Client: The target is a cupredoxin-like domain-containing protein from Alicyclobacillus, possibly just one domain of it: MLRTITSILCLTFLSTAFNHPAVKMSAVANSALVQVVITDKQIRPSFIRAVESEPLKLHIENRGKSIHNLVIPAFYIFTQNLRPGESVDVSFSPEKTGLFDYYSDKNSIPEPALKGKLQVVEK

My starting design is a 76-residue minibinder: SDEIYEILKQAAEGEISRLESYLAENGLELTDEDLEEALEELEKVLEELEDGGDPDEFVEAYKAFQKAANEFEENQ

Computed backbone of the complex, before any changes:
Amino acid sequence: MLRTITSILCLTFLSTAFNHPAVKMSAVANSALVQVVITDKQIRPSFIRAVESEPLKLHIENRGKSIHNLVIPAFYIFTQNLRPGESVDVSFSPEKTGLFDYYSDKNSIPEPALKGKLQVVEK
Amino acid sequence: SDEIYEILKQAAEGEISRLESYLAENGLELTDEDLEEALEELEKVLEELEDGGDPDEFVEAYKAFQKAANEFEENQ
């Protein structure tokens, strides 16, 4: 058993002070910022529209009492598990159009009712 | 490519950080063989992904790590 596993965990210094350069979309930008709120009963919004090849920024907050996450498998979005009150930001430029699922999961099984749809449209 | 790598790296680092916080908050050490193995595999596959590896293999290792961490925490 290796207590030195802690040293492996320290290999990744992710020091992204995530919240600076801009906290909100205070400037008119070509990118959308979407606030995603997860509770124990739903994800709001349950529908997100994005434009192909344009940045989509998500601020994801867990306001539930259980641990939740956000998964958009078509675009390799897999957030860390979020404890109650925690949040994370992700940003990506979707490069294919269509209608895609997003959800919170536990052990790779989507949680009932914690689901939504991402529509990516042509420019 | 680089965007997928950075997204998946962020996920792995975030989940590892969550486990570290859990251990610290509960005064625990990482002593679970299955979780240690899952973490080692995740780190290996993350290195491979940086070198152009298959992101589906990373996702598989990431989900296995997340599952092992959940089970470890449930058994405390």

Where does it sit?

Consultant: Its first and third helices lie across the target's loop residues Tyr76 to Arg83, also reaching Asn107 and the strand bearing Asp89 and Phe92. The structures and effects I describe are predictions from a model, and real binding may differ.

Client: The starting design is the parent until a mutant beats it. What about Leu39→Phe? That helix 2 leucine grazes the target's Ile5.

Consultant: The prediction is essentially unchanged, so the parent stays. The larger ring rests against the target's Arg3, Ile5 and Ile8, but covering this N-terminal stretch, outside the main site, seems to add little.

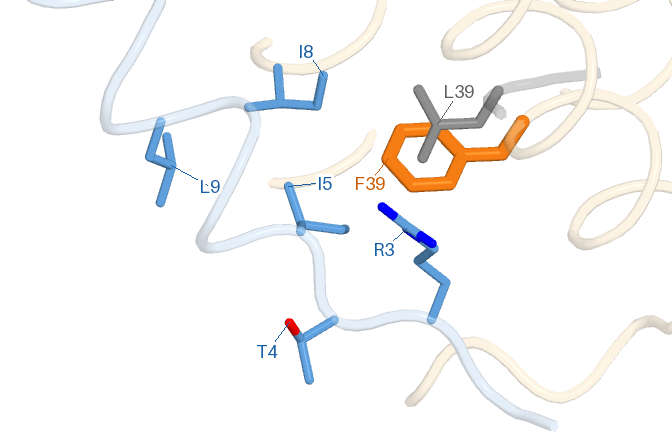
Leu39→Phe beside the target's Arg3, Ile5 and Ile8, with the old side chain gray, the new one orange and target residues blue. Each close-up shows one of several predicted models, with close polar atoms joined by dashes; the text follows the consensus of the predictions, so the two can differ.

Client: And Thr31→Val/Glu36→Gln? Thr31 in a loop and Glu36 in helix 2 both brush the target's Met1.

Consultant: The mutant comes out level in the prediction. Neither new residue keeps a consistent contact, which suggests that touching Met1 is dispensable.

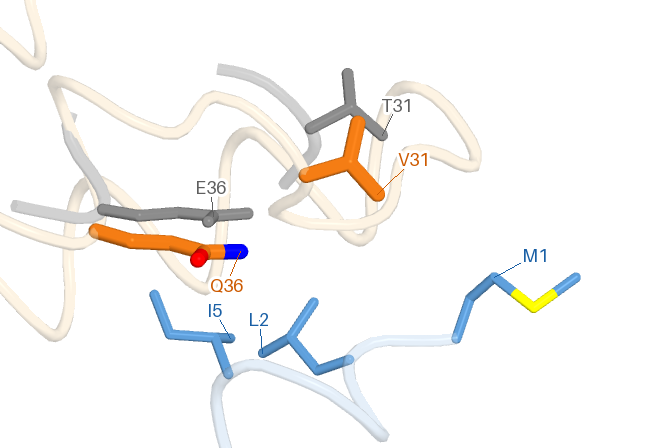
Thr31→Val/Glu36→Gln near the target's Met1, Leu2 and Ile5.

Client: In helix 1, Glu13 skims the target's Thr12 and Leu14, while Ile16 has no regular partner. What does Glu13→Val/Ile16→Thr do?

Consultant: It is far less likely to bind, by the model, which cannot place it reliably. The old contacts don't explain that. Valine and threonine branch close to the backbone and are poor helix formers, so the pair may unsettle helix 1.

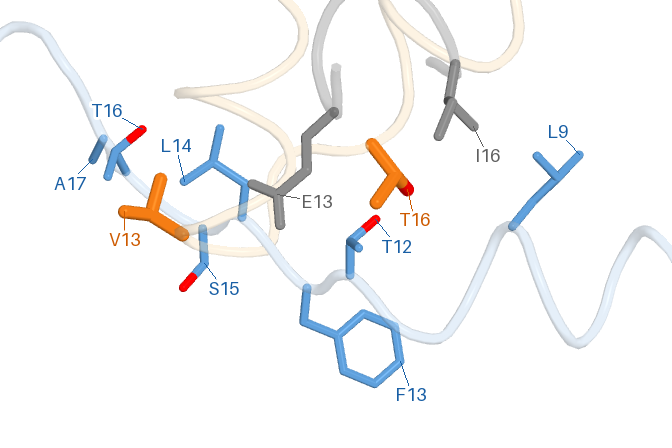
Glu13→Val/Ile16→Thr laid onto the parent's pose, near the target's Thr12 and Leu14.

Client: How about Thr31→Ile, at that loop position beside the target's Met1?

Consultant: The model rates it about as likely to bind as the parent. Ile31 makes a backbone-to-backbone hydrogen bond with the target's Arg3, and the binder's Lys63 meets the target's Ser108, neither with evident benefit.

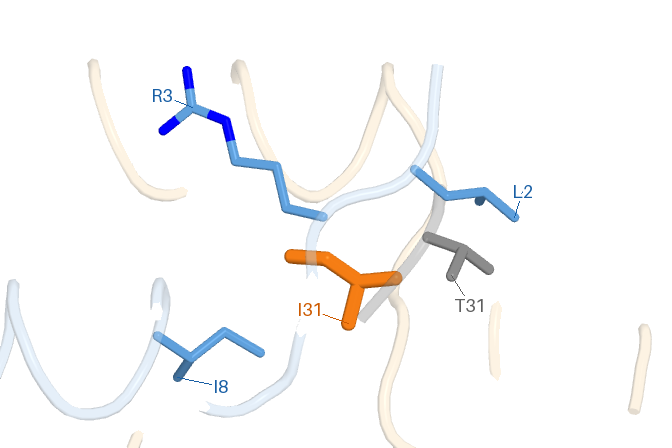
Thr31→Ile near the target's Leu2, Arg3 and Ile8, with the old binder laid onto the new pose.

Client: Glu3 in helix 1 lies against the target's Phe92 and hydrogen-bonds to its Ser93 backbone. Glu43 in helix 2 just reaches the target's Ile8. What of Glu3→Pro/Glu43→Leu?

Consultant: That comes out behind in the prediction. Leu43 settles against Ile8, but Pro3 loses hold of the target. Leaving Phe92 and Ser93 without a replacement partner is a plausible cost, though the two mutations aren't separated.

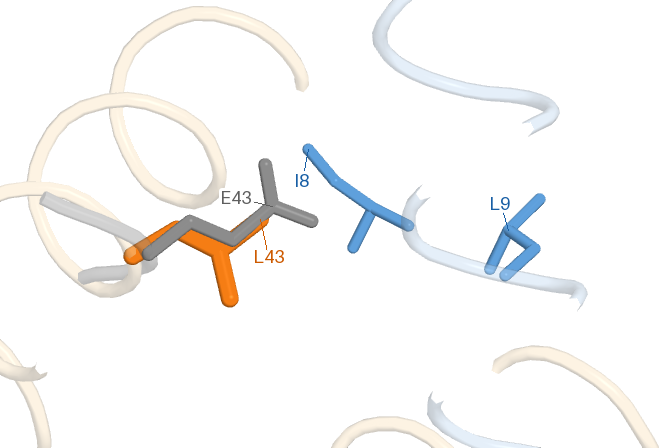
The Glu43→Leu mutation beside the target's Ile8 and Leu9.

Client: And Gly14→Thr/Leu30→Glu? Gly14 in helix 1 grazes the target's Gln80, and Leu30 in the loop brushes its Met1, Leu2 and Ile5.

Consultant: This mutant falls far behind in the prediction. Thr14 presses on Gln80, Glu30 only skims Leu2, and the binder's Gln10 loses its hydrogen bond to the target's Asp89 backbone. Threonine may crowd a close approach that glycine allows, or glutamate may put a charge into oily surroundings.

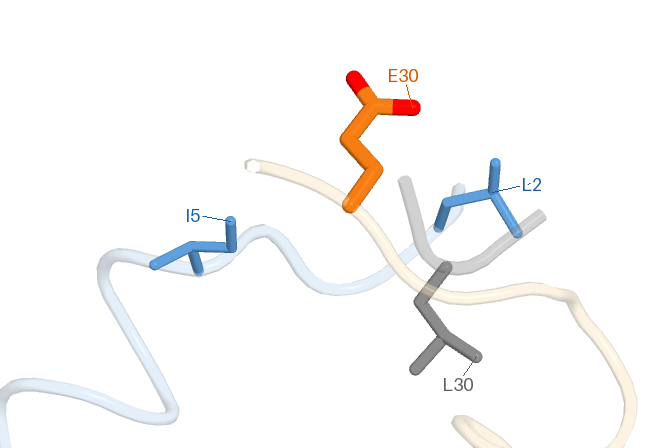
The Leu30→Glu mutation near the target's Leu2 and Ile5.

Client: What about Glu36→Asn/Gln66→Asp? Glu36 is at the fringe by the target's Met1, while Gln66 in helix 3 rests on and hydrogen-bonds to its Asn81.

Consultant: By the model, it is less likely to bind. Asn36 only brushes the target's Met1 and Thr4. Asp66 keeps a hydrogen bond to Asn81 but no longer lies snugly against it, and brings a negative charge near the target's Asp105. That repulsion probably outweighs the few contacts gained elsewhere.

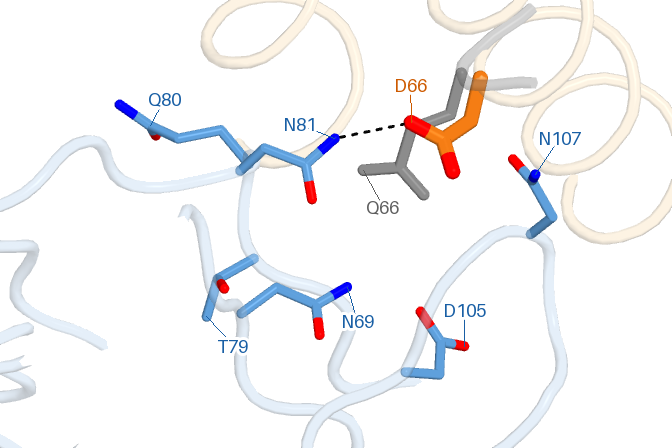
The Gln66→Asp mutation near the target's Asn81, Asp105 and Asn107.

Client: And Glu36→Ile alone, giving up the same light touch on the target's Met1?

Consultant: The prediction hardly moves. Ile36 finds no lasting partner, and the binder's Lys63 again meets the target's Ser108. Position 36 seems tolerant, which makes Asp66 the likelier cause of the previous drop.

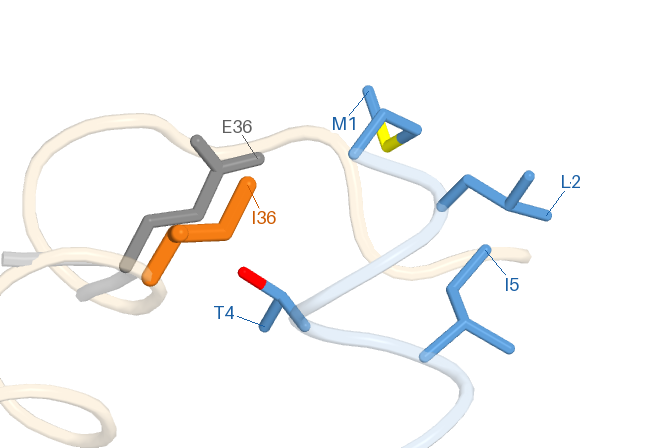
Glu36→Ile near the target's Met1, Thr4 and Ile5.

Client: Glu15 in helix 1 lies along the target's Gln80 and hydrogen-bonds to its Asn81 backbone. Val59 in helix 3 sits against the target's Tyr76 and Phe78. How does Glu15→Met/Val59→Ile fare?

Consultant: It is much less likely to bind, by the model. Met15 still touches Gln80 but loses the hydrogen bond, for which its side chain is poorly equipped. Ile59 keeps both aromatic partners, yet the binder's Asp56 and Lys67 let go of the target's Tyr76 and Asn107. The lost bond could be responsible, or extra bulk could be nudging helix 3.

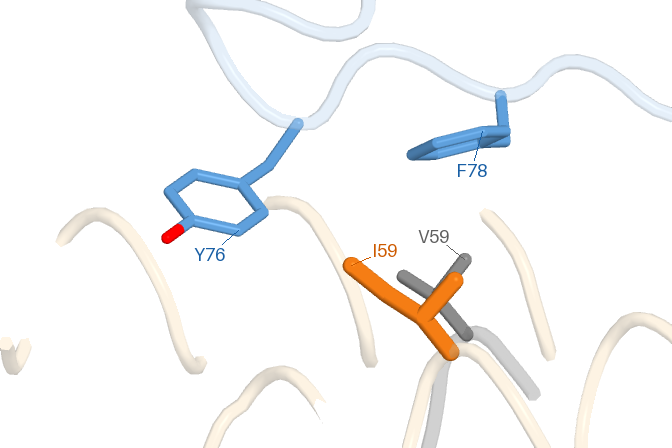
The Val59→Ile mutation against the target's Tyr76 and Phe78.

Client: What about Arg18→Thr/Glu20→Tyr in helix 1? Arg18 leans on the target's Asn81, and Glu20 grazes its Leu9.

Consultant: The prediction puts it far behind, with no dependable placement on the target. Short threonine may fail to reach Asn81 as arginine does, although the bulky tyrosine could contribute too.

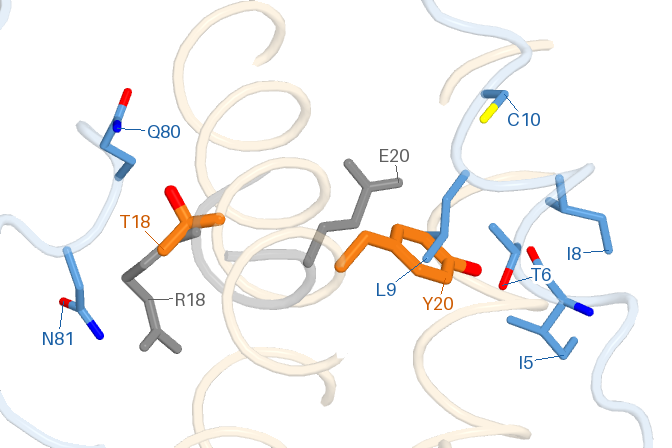
Arg18→Thr/Glu20→Tyr laid onto the parent's pose, near the target's Leu9, Gln80 and Asn81.

Client: And Glu15→Lys/Lys67→Tyr? Glu15 holds the target's Gln80 and Asn81, and Lys67 in helix 3 touches its Asn107.

Consultant: Binding is far less likely, by the model, and the arrangement of the complex is uncertain. Lysine cannot accept a hydrogen bond from the backbone as glutamate can, which may explain it, but the effect of Tyr67 isn't isolated.

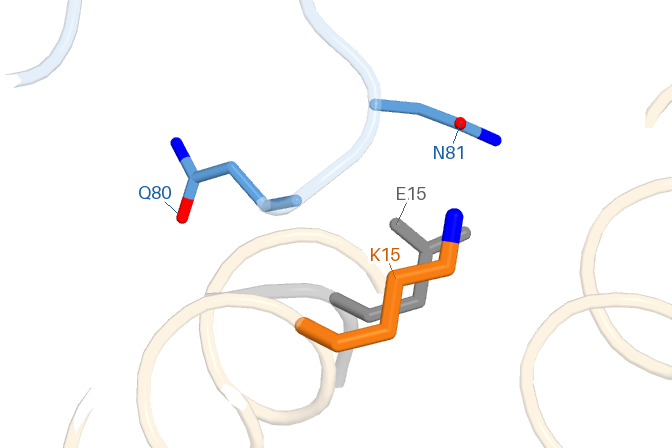
The Glu15→Lys mutation near the target's Gln80 and Asn81.

Client: Glu40 in helix 2 makes no consistent contact with the target. What happens with Glu40→Phe?

Consultant: It comes out behind in the prediction. Phe40 finds no regular partner either, and the binder shifts on the target. Direct contacts offer no explanation.

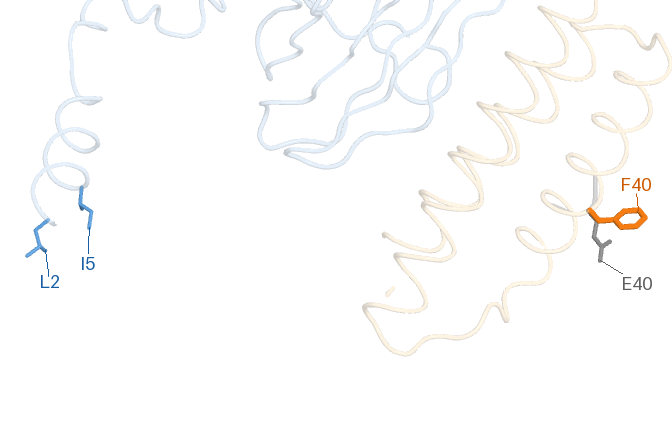
Glu40→Phe near the target's Leu2 and Ile5.

Client: How about Glu3→Gln/Ile7→Tyr? Glu3 meets the target's Phe92 and Ser93, and Ile7, one helical turn along, rests on its Ile77.

Consultant: This mutant comes out ahead in the prediction and becomes the parent. Gln3 moves to the target's Glu95, while Tyr7 spans Ile77 and Phe92 and takes over the hydrogen bond to the Ser93 backbone. The binder's Leu8 and Ala11 now touch the target's Phe78, though Gln10 loses the target's Asp89. Fuller hydrophobic coverage may help, as may removing a negative charge near Glu95.

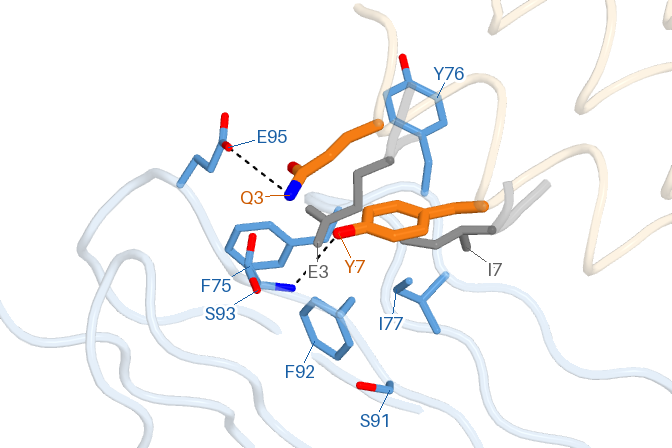
Glu3→Gln/Ile7→Tyr among the target's Ile77, Phe92, Ser93 and Glu95.

Client: On that parent, what does Glu15→Leu/Arg18→Ile do? Both old residues contact the target's Asn81; Glu15 also touches its Gln80, and Arg18 is near the like charge of its Arg83.

Consultant: It lands far behind in the prediction, and the model finds no convincing way to seat it. Any relief of repulsion is apparently not enough. Hydrophobic side chains probably suit this polar patch poorly, since they offer it no hydrogen bonds.

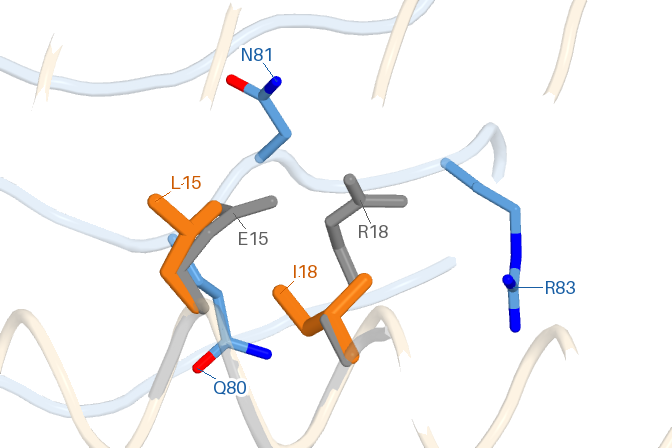
Glu15→Leu/Arg18→Ile laid onto the parent's pose, near the target's Gln80, Asn81 and Arg83.

Client: And Tyr7→Leu? The tyrosine covers the target's Ile77 and Phe92 and bonds to its Ser93 backbone.

Consultant: The mutant is more likely to bind, by the model, and is the new parent. Leu7 keeps both hydrophobic contacts without the hydrogen bond. The binder's Gln3 returns to Phe92, Gln10 regains the target's Asp89 backbone, and Asn70 bonds to the target's Asn107. A smaller side chain that favors helices seems to cover the patch while letting its neighbors settle.

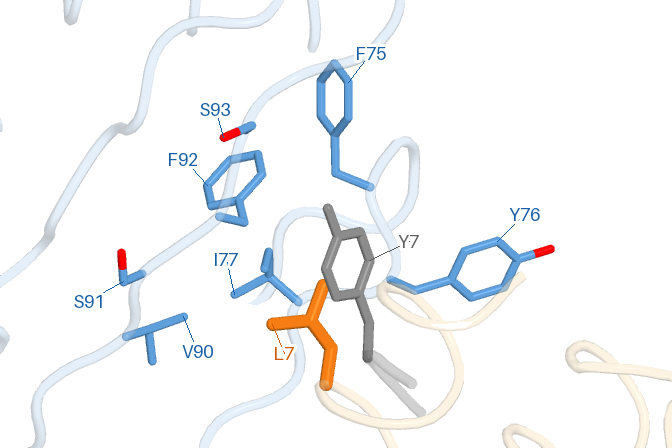
Tyr7→Leu beside the target's Ile77, Phe92 and Ser93.

Client: What about Ala11→Gly/Tyr62→Phe? Ala11 in helix 1 and Tyr62 in helix 3 both lie against the target's Phe78, and Tyr62 hydrogen-bonds to its Thr79 backbone.

Consultant: The pair comes out ahead in the prediction, so both mutations carry forward. Gly11 only skims the target's Phe78 and Gln80, while Phe62 stays on Phe78 without the hydrogen bond. The binder's Leu8 also leaves Phe78, and its Lys63 loses a salt bridge to the target's Asp105. These losses don't explain the gain; perhaps trimming one or both side chains eases a tight fit.

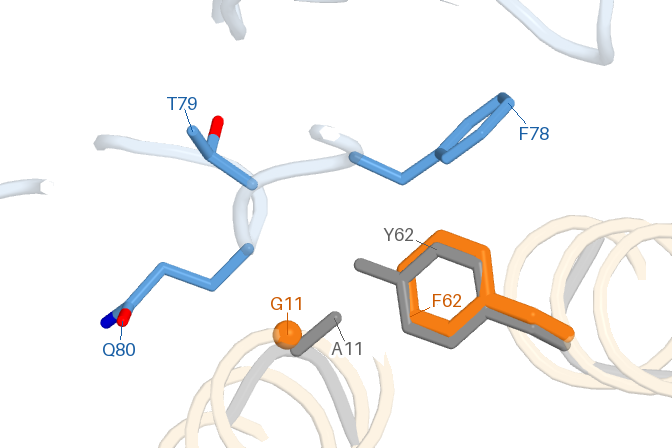
Ala11→Gly/Tyr62→Phe around the target's Phe78, Thr79 and Gln80.

Client: Leu8 in helix 1 rests on the target's Tyr76. How does Leu8→Lys fare?

Consultant: By the model, it is less likely to bind than the parent. Lys8 still touches Tyr76, but the binder's Asp56 loses its hydrogen bond to that tyrosine. A flexible, charged side chain probably cradles the ring less well than leucine.

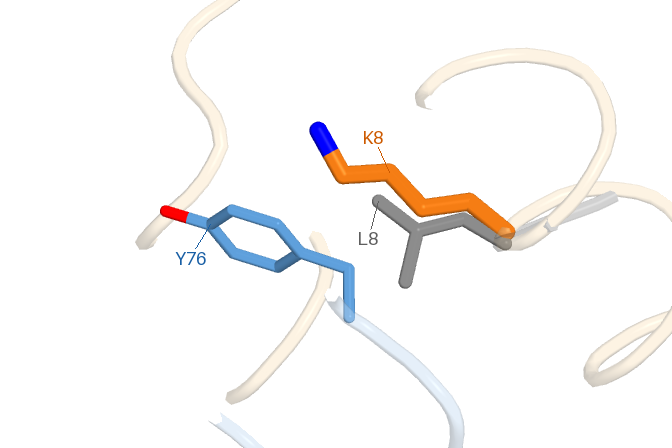
Leu8→Lys beside the target's Tyr76, with the old binder laid onto the new pose.

Client: And Arg18→His/Lys67→Met, where the old residues touch the target's Asn81 and Asn107, respectively?

Consultant: That comes out behind in the prediction. His18 leaves Asn81 to lie against the target's Arg83 and hydrogen-bond to it, while Met67 stays on Asn107. Arg83 may be a poor substitute for Asn81, or losing lysine's charge may matter.

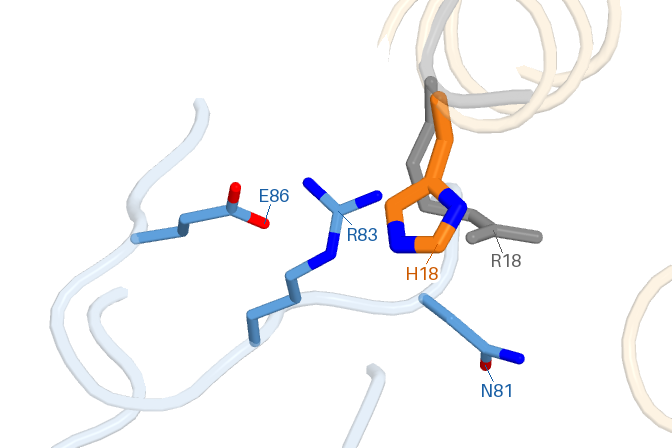
The Arg18→His mutation near the target's Asn81 and Arg83, with the old binder laid onto the new pose.

Client: Which design is best overall?

Consultant: The one carrying Glu3→Gln/Ile7→Leu/Ala11→Gly/Tyr62→Phe relative to the start. It is far more likely to bind, by the model, and its interface is predicted with confidence: SDQIYELLKQGAEGEISRLESYLAENGLELTDEDLEEALEELEKVLEELEDGGDPDEFVEAFKAFQKAANEFEENQ

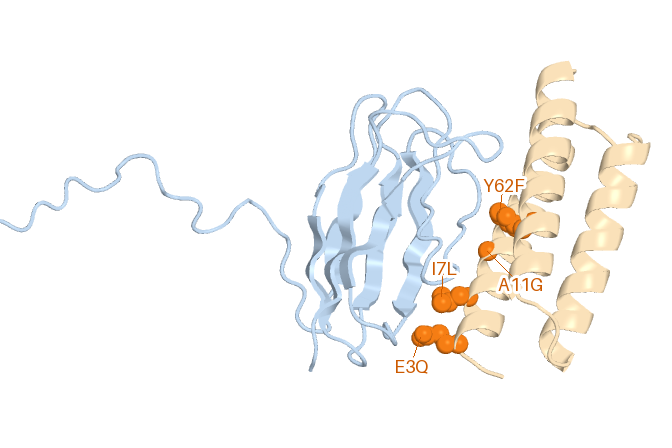
The final complex, with the target pale blue, the binder pale orange and the side chains that differ from the start as orange spheres.

Client: So what does this target want from a binder?

Consultant: The predictions favor a close hydrophobic fit bordered by polar contacts. The binder's Ile4, Leu8, Pro55 and Val59 surround the target's Tyr76, with Asp56 supplying a hydrogen bond. Val59 and Phe62 cover the target's Phe78, with Gly11 leaving room nearby. Position 7 does better with leucine than tyrosine against the target's Ile77 and Phe92, while Gln3 and Gln10 bond to the target's backbone at Ser93 and Asp89.

Around the target's Asn81, the favored side chains are long and polar: Glu15, Arg18 and Gln66. Every mutant changing one of them falls behind, though each also carries another mutation. At the rim, the binder's Lys67 and Asn70 meet the target's Asn107, and its Glu25 and Glu74 form salt bridges with the target's Arg83 and Lys106.

The predictions argue against lysine at binder position 8, phenylalanine at 40 and, less certainly, an acid at 66, proline at 3 or poor helix formers at 13, 14 and 16. Extra contact with the target's N-terminal stretch brings no predicted gain.